Changing a Minibinder Step by Step Against an Excisionase Family Protein

The target is an excisionase family DNA binding domain-containing protein from Actinomycetes.

Target sequence: METPSAWEDRLARWQNELQLFEQLEGTPWVTLAKAEAETGVSRSALRSWYRNGEIQSRLVDGPNGPQRLVRLDAVIERAAASPRIQRRAEREVSLEAQVTLLRHRVDQLELRLAALERK

Starting binder sequence: SMSPAQFKHVTKVAARLLFYRMKASPKGFDPKEFDRRLAAMSRAHREALRTGDTEEFLNRLQAILDQ

Modelled complex:
């Protein structure tokens, strides 16, 4: 009998904690103002995202008329894919890639040297 | 081992968990720090897609969550 893999166990623990937070915080539907306050994503960006269908939104009846709500989890997930975060991640990966390639080349040269030193 | 779709899914779960953990912090929520950690998660995701190294990916995400 196979036990769950380490990554499946890790994911299950994270999902259980996430579900607890979501139960304590209530509905995931928030106003644009609350989404901005919670995430730092501008209202301009939030509007663009829901108008383009990139995040879920709905129009609900509020005490002062119709009110646009967005899913907070969708906002967070879309923010993680934003061009600014992507460009920062790409710059940091580029530097790490250069270090990795240099380390790999040093390792290859060391193996070639060791081979030459043997008969 | 993890598929590209599984890497993406796990990264999104970690990003959502990061948000709630930071929101619950006694120090208050810092949008610049959240953005910095999201960038680190995006980098971990892209590296995992490149290497396929599941263990390094999970350890990197856990370290970001635990900062």

Every structure and outcome below was computed by a structure prediction model, and none has been checked by experiment.

1. The first step made two changes to the starting binder, Arg16Lys in helix 1 and Ser42Arg in helix 2. Predicted binding was stronger, and the pair was carried forward as the new parent. The starting binder had no reliable predicted pose, so there were no earlier contacts to compare. In the new model, binder Lys16 packed against target Leu18, while binder Arg42 only grazed target Leu116. The changes came together, so neither can be credited alone, and these modest contacts do not explain the gain.

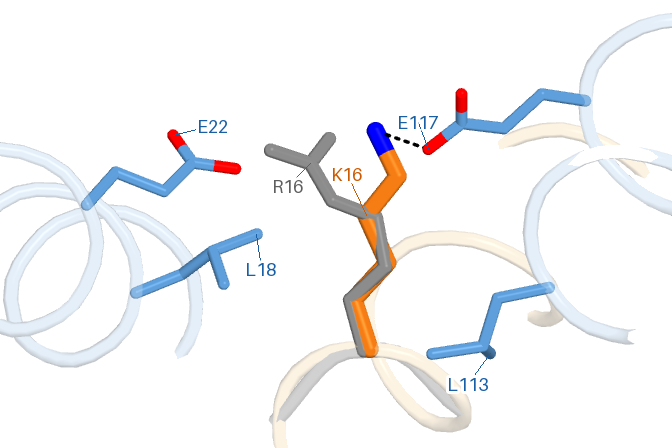
Arg16Lys on the binder, with the old side chain in gray, the new one in orange, and target residues Leu18, Glu22, Leu113 and Glu117 in blue. Each close-up shows one of several predicted models, with close polar atoms joined by dashes; the text follows the consensus of the predictions, so the two can differ.

2. Next came Leu58Met, in helix 3 of the binder. The change was predicted to improve binding, and Met58 joined the parent. Leu58 had packed on target Trp7, Arg10 and Trp14, and Met58 covered the same residues. A hydrogen bond from the binder's backbone at this position to target Arg10 was no longer seen, and binder Phe34 lost its packing on target Leu109. The contacts therefore do not account for the gain, though methionine's flexibility may have helped it settle between the tryptophans.

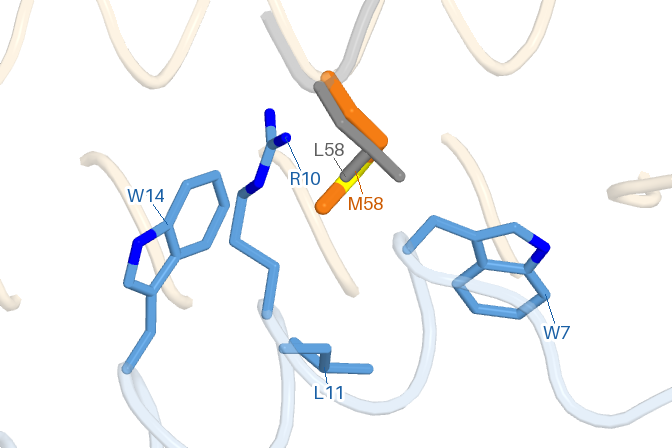
Leu58Met on the binder, beside target residues Trp7, Arg10, Leu11 and Trp14.

3. This step paired Val10Ala in helix 1 with Pro31Glu at helix 2. The double change was computed to be unfavorable, so the parent stayed as it was. Val10 had packed on target Leu11; the smaller Ala10 made only slight contact with Leu11 and Trp14. Glu31 gained a salt bridge with target Arg105, where Pro31 had no steady contact. The pose shifted, bringing binder Val13 onto Trp14 and Met58 onto Leu11. Lost bulk at position 10 may have contributed, but the two changes cannot be separated.

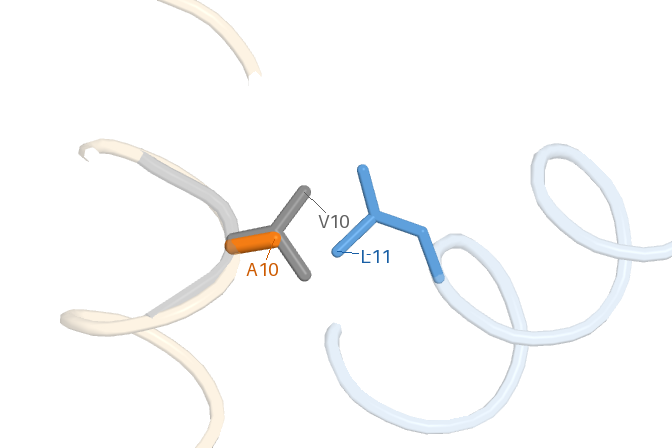
Val10Ala on the binder, beside target residue Leu11.

4. Two helix 3 residues changed together here: Met58Phe and Gln62Leu. By the model, the variant was far less likely to bind, and the parent was kept. In the parent, Met58 packed on target Trp7, Arg10 and Trp14, while Gln62 packed on Arg10 and Trp14 and hydrogen-bonded to Trp14. The variant had no dependable pose, so no new contacts can be read. Leucine's side chain cannot form hydrogen bonds, which may have mattered, but the test does not isolate either change.

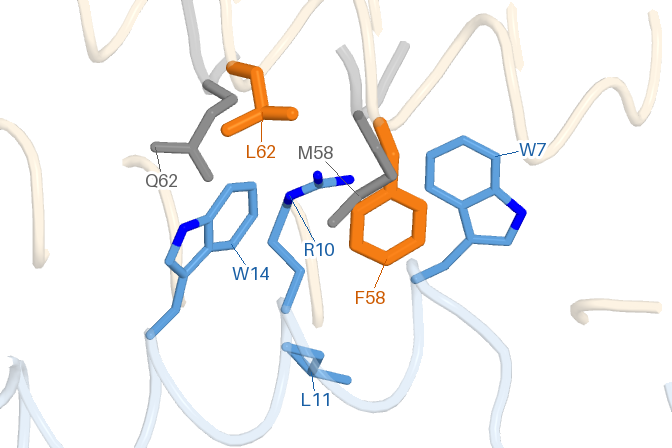
Met58Phe and Gln62Leu on the binder, beside target residues Trp7, Arg10, Leu11 and Trp14.

5. Leu17Ala, in the middle of helix 1, was tried alone. Predicted binding was much weaker, and Leu17 stayed in the parent. Leu17 had packed on target Trp14, Glu17 and Phe21; with Ala17, the model no longer placed the binder with confidence. The likely reason is size: alanine offers far less nonpolar surface to cover the two aromatic residues.

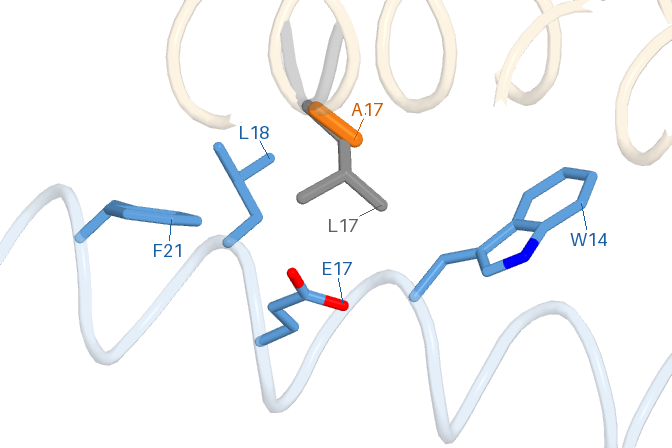
Leu17Ala on the binder, beside target residues Trp14, Glu17, Leu18 and Phe21.

6. Arg21His, also in helix 1, was the next single change. It was predicted to impair binding and was not kept. Arg21 had formed a salt bridge with target Glu17 and packed on Phe21. His21 still packed on both residues, but the salt bridge gave way to a hydrogen bond. Histidine is usually uncharged near neutral pH, so a weaker attraction to Glu17 is a plausible cause. The pose also shifted, with binder Val13 gaining packing on Trp14 and Leu17 on Leu18, which did not make up the difference.

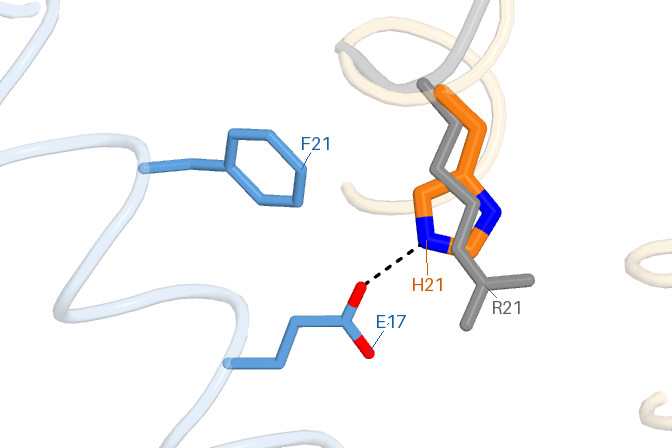
Arg21His on the binder, beside target residues Glu17 and Phe21.

7. Helix 1 then took two changes at once, Leu17Met and Ala24Tyr. The combination was computed to be highly unfavorable, and the parent was unchanged. Leu17 had packed on target Trp14, Glu17 and Phe21, and Ala24 had packed on Phe21. The variant gave no trustworthy pose. Tyrosine is much larger than alanine and may not have fitted beside Phe21, but Leu17Met could also have contributed.

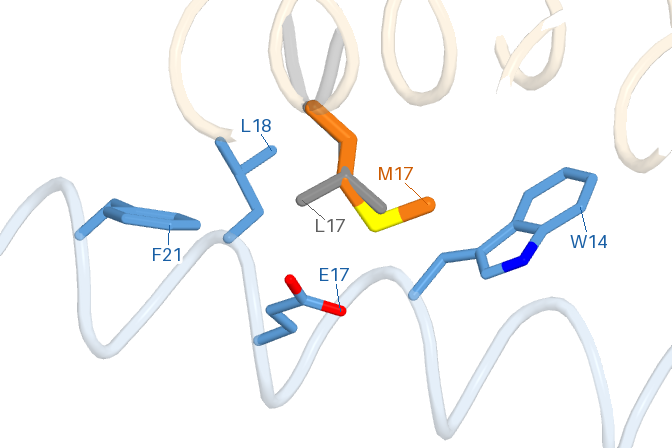
Leu17Met on the binder, beside target residues Trp14, Glu17, Leu18 and Phe21.

8. Val13Trp placed a large aromatic side chain in helix 1. The variant was much less likely to bind, by the model, and Val13 was retained. In the parent, Val13 packed on target Leu11 and Gln15. With Trp13 the predicted pose was lost, which suggests that the space suiting compact valine was too small for tryptophan.

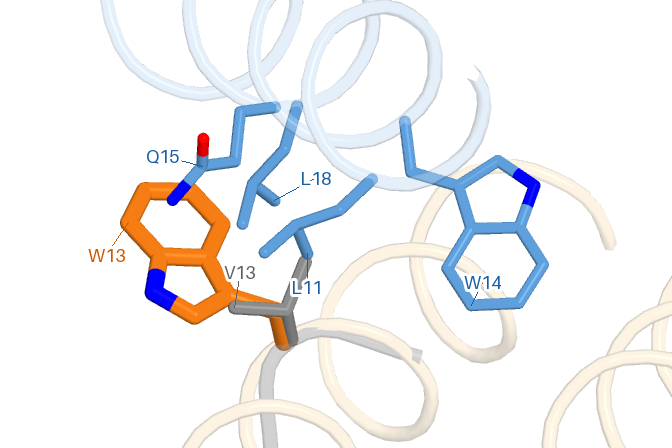
Val13Trp on the binder, beside target residues Leu11, Trp14, Gln15 and Leu18.

9. Val10Ala returned, this time with Phe29Trp in the loop before helix 2. Predicted binding was about the same, so neither change was adopted. Ala10 again made only slight contact with target Leu11 and Trp14, in place of Val10's packing on Leu11. Trp29 packed on target Glu38, where Phe29 had made no steady contact. The pose shifted, and binder Val13 and Met58 gained packing on Trp14 and Leu11 respectively. These gains may have offset the loss at position 10, though the pair cannot show this directly.

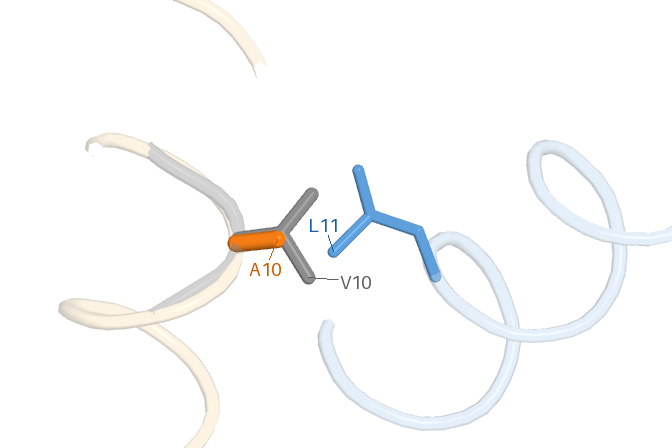
Val10Ala on the binder, beside target residue Leu11.

10. Position 58 in helix 3 was revisited with Met58Tyr alone. This was predicted to impair binding severely, and Met58 remained. The parent's packing on target Trp7, Arg10 and Trp14 had no confident replacement, because the variant lacked a settled pose. Tyrosine's ring is more rigid than methionine's chain and may have adapted less well to this site.

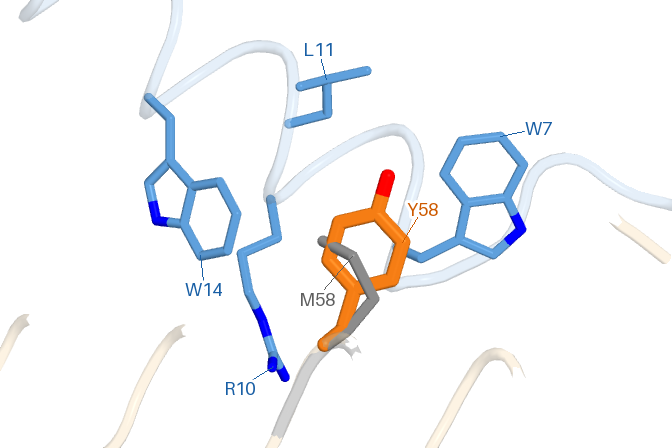
Met58Tyr on the binder, beside target residues Trp7, Arg10, Leu11 and Trp14.

11. Ser25Arg changed the loop after helix 1. The model saw essentially no difference in binding, and the parent stayed. Ser25 had only grazed target Ala37, and Arg25 found no steady partner. As the pose shifted, binder Lys12 and Lys16 packed on target Glu77 and Lys16 formed a salt bridge with Glu22, but Lys23 lost its salt bridge with Glu25. These exchanges may roughly have balanced.

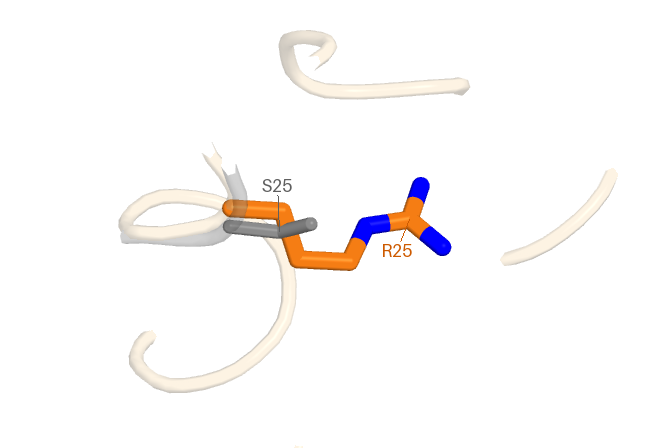
Ser25Arg on the binder, with no target residue close enough to be drawn.

12. Helix 3 was altered at two positions, Thr54Leu and Met58Phe. Predicted binding was weaker, and the parent was kept. Thr54 had packed on target Trp7, which Leu54 only brushed. Phe58 packed on Trp7, Arg10, Leu11 and Trp14, and the binder's backbone there hydrogen-bonded to Arg10. The pose shifted and binder Val13 gained packing on Trp14. Contacts at position 58 thus looked fuller than before, so they do not explain the poorer result, and the two changes cannot be told apart.

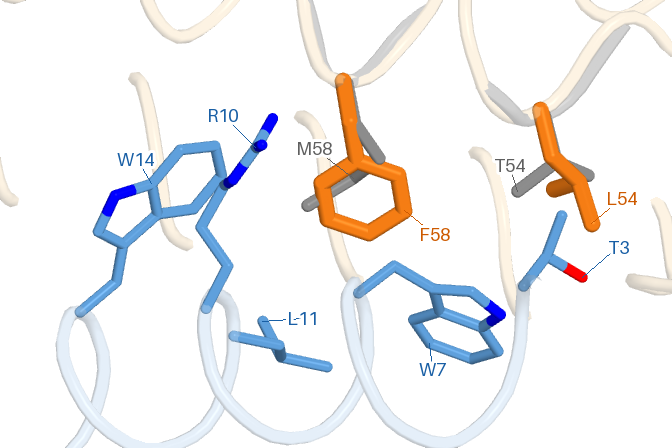
Thr54Leu and Met58Phe on the binder, beside target residues Thr3, Trp7, Arg10, Leu11 and Trp14.

13. Pro31Gln, at helix 2, was tested alone. It was computed to be neutral and was not carried forward. Pro31 had no steady target contact, while Gln31 lightly touched target Ala37, Glu38, Thr39 and Gly40. The pose shifted, letting binder Lys8 pack on Ala81 and Lys12 on Glu77 and Ala81. Such light contacts at position 31 may simply have added little.

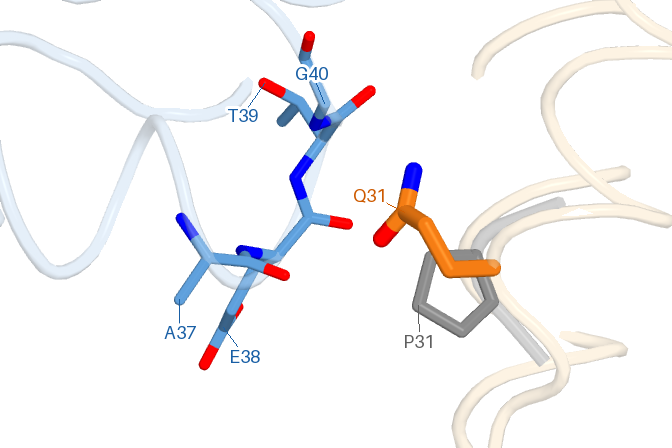
Pro31Gln on the binder, beside target residues Ala37, Glu38, Thr39 and Gly40.

14. Tyr20Leu in helix 1 was combined with Leu65Val in helix 3. By the model, binding was far less likely, and both original residues stayed. Tyr20 had packed on target Leu18, Phe21, Glu22 and Glu25, and Leu65 on Trp14. No reliable pose remained. Both replacements are smaller, so lost packing is a reasonable suspicion, but the share of each is unknown.

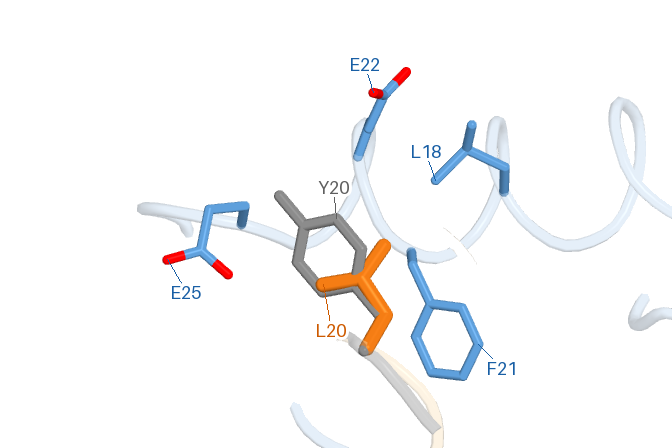
Tyr20Leu on the binder, beside target residues Leu18, Phe21, Glu22 and Glu25.

15. Asp35Asn was a single change in helix 2. Predicted binding was much stronger, and Asn35 entered the new parent. Asp35 had no steady target contact; the side chain of Asn35 hydrogen-bonded to the backbone of target Thr39. The pose shifted as well: binder Lys12 packed on Glu77, Val13 on Trp14, and Lys16 formed a salt bridge with Glu22, while Lys23 lost its salt bridge with Glu25. Removing a negative charge from a binder that faces many target acids probably helped.

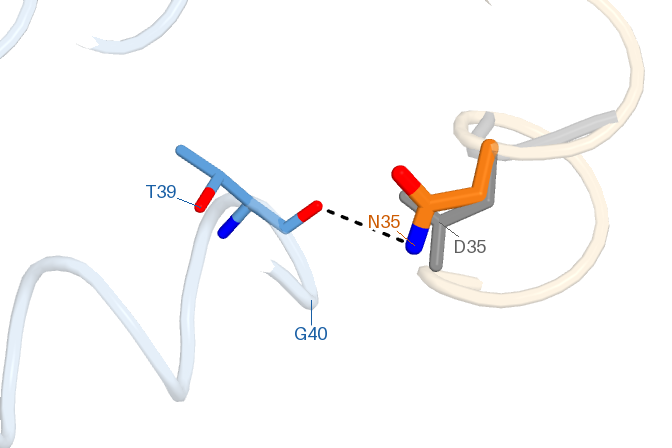
Asp35Asn on the binder, beside target residues Thr39 and Gly40.

16. Thr11Ala and Tyr20Arg were made together in helix 1. The pair was predicted to improve binding, and both changes were carried forward. Position 11 only grazed target Ala80 before and after. Tyr20 had packed on Leu18, Phe21, Glu22 and Glu25, with a side-chain hydrogen bond to the backbone of Gly26. Arg20 kept that bond and the packing on Phe21 and Glu22, and added salt bridges with Glu25 and Asp73. Elsewhere, binder Pro31 packed on Glu38 and His45 on Ile85, but Lys16 lost its salt bridge with Glu22, Val10 its packing on Trp14 and Leu38 its packing on Ala79. Arg46 also came close to the like-charged Arg88. Arginine's positive charge suits this acidic patch, although Thr11Ala was not tested apart from it.

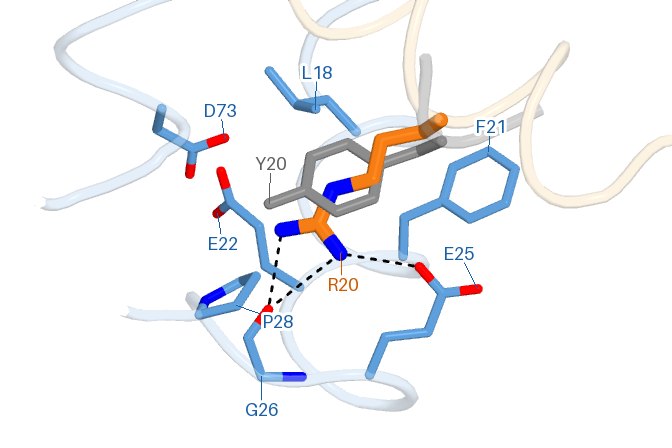
Tyr20Arg on the binder, beside target residues Leu18, Phe21, Glu22, Glu25, Gly26, Pro28 and Asp73.

Final binder sequence: SMSPAQFKHVAKVAAKLLFRRMKASPKGFDPKEFNRRLAAMRRAHREALRTGDTEEFMNRLQAILDQ

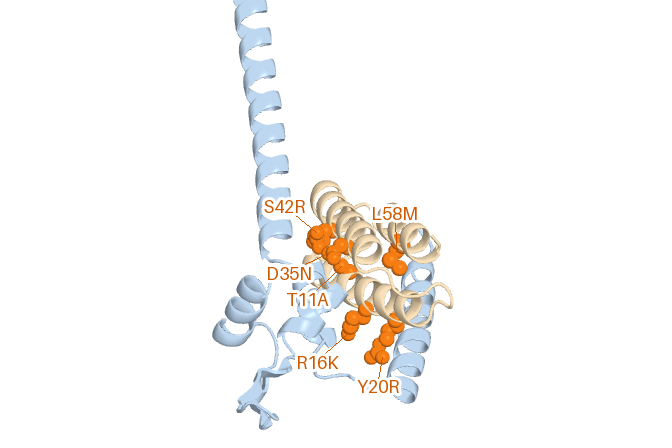
The whole final complex, with the target in pale blue, the binder in pale orange, and side chains that differ from the start as orange spheres.

The design from the last step was the overall best, with predicted binding much stronger than the starting binder's. It carries Thr11Ala, Arg16Lys, Tyr20Arg, Asp35Asn, Ser42Arg and Leu58Met.

What this target wants from a binder, as far as the predictions go, is a nonpolar core ringed by positive charge. The core lies around target Trp7, Leu11, Trp14 and Phe21. There the predictions favor leucine at binder position 17, where alanine failed alone, and compact valine at 13, where tryptophan failed. Methionine is favored at 58: tyrosine did badly alone, and phenylalanine did badly only in company with other changes. Gln62 and Leu65 also touch Trp14 and seem worth keeping, though each was tested only within a pair. Val10 is less certain, since alanine there was part of one poorer pair and one neutral pair.

Around the core, the target's acids favor basic side chains. Arg21 pairs with Glu17, and histidine was a poorer substitute. Arg20 reaches Glu25 and Asp73, and Lys16 reaches Glu77, though both arrived alongside other changes. On helix 2, uncharged, polar Asn35 is favored over aspartate beside Thr39. In the final model Arg42 bonds to the backbone of Ala79, but its own contribution was never isolated.

The predictions advise against shrinking Leu17, forcing bulk into position 13, or placing a negative charge at 35. Positions 25 and 31 appear more tolerant: arginine at 25 and glutamine at 31 changed little.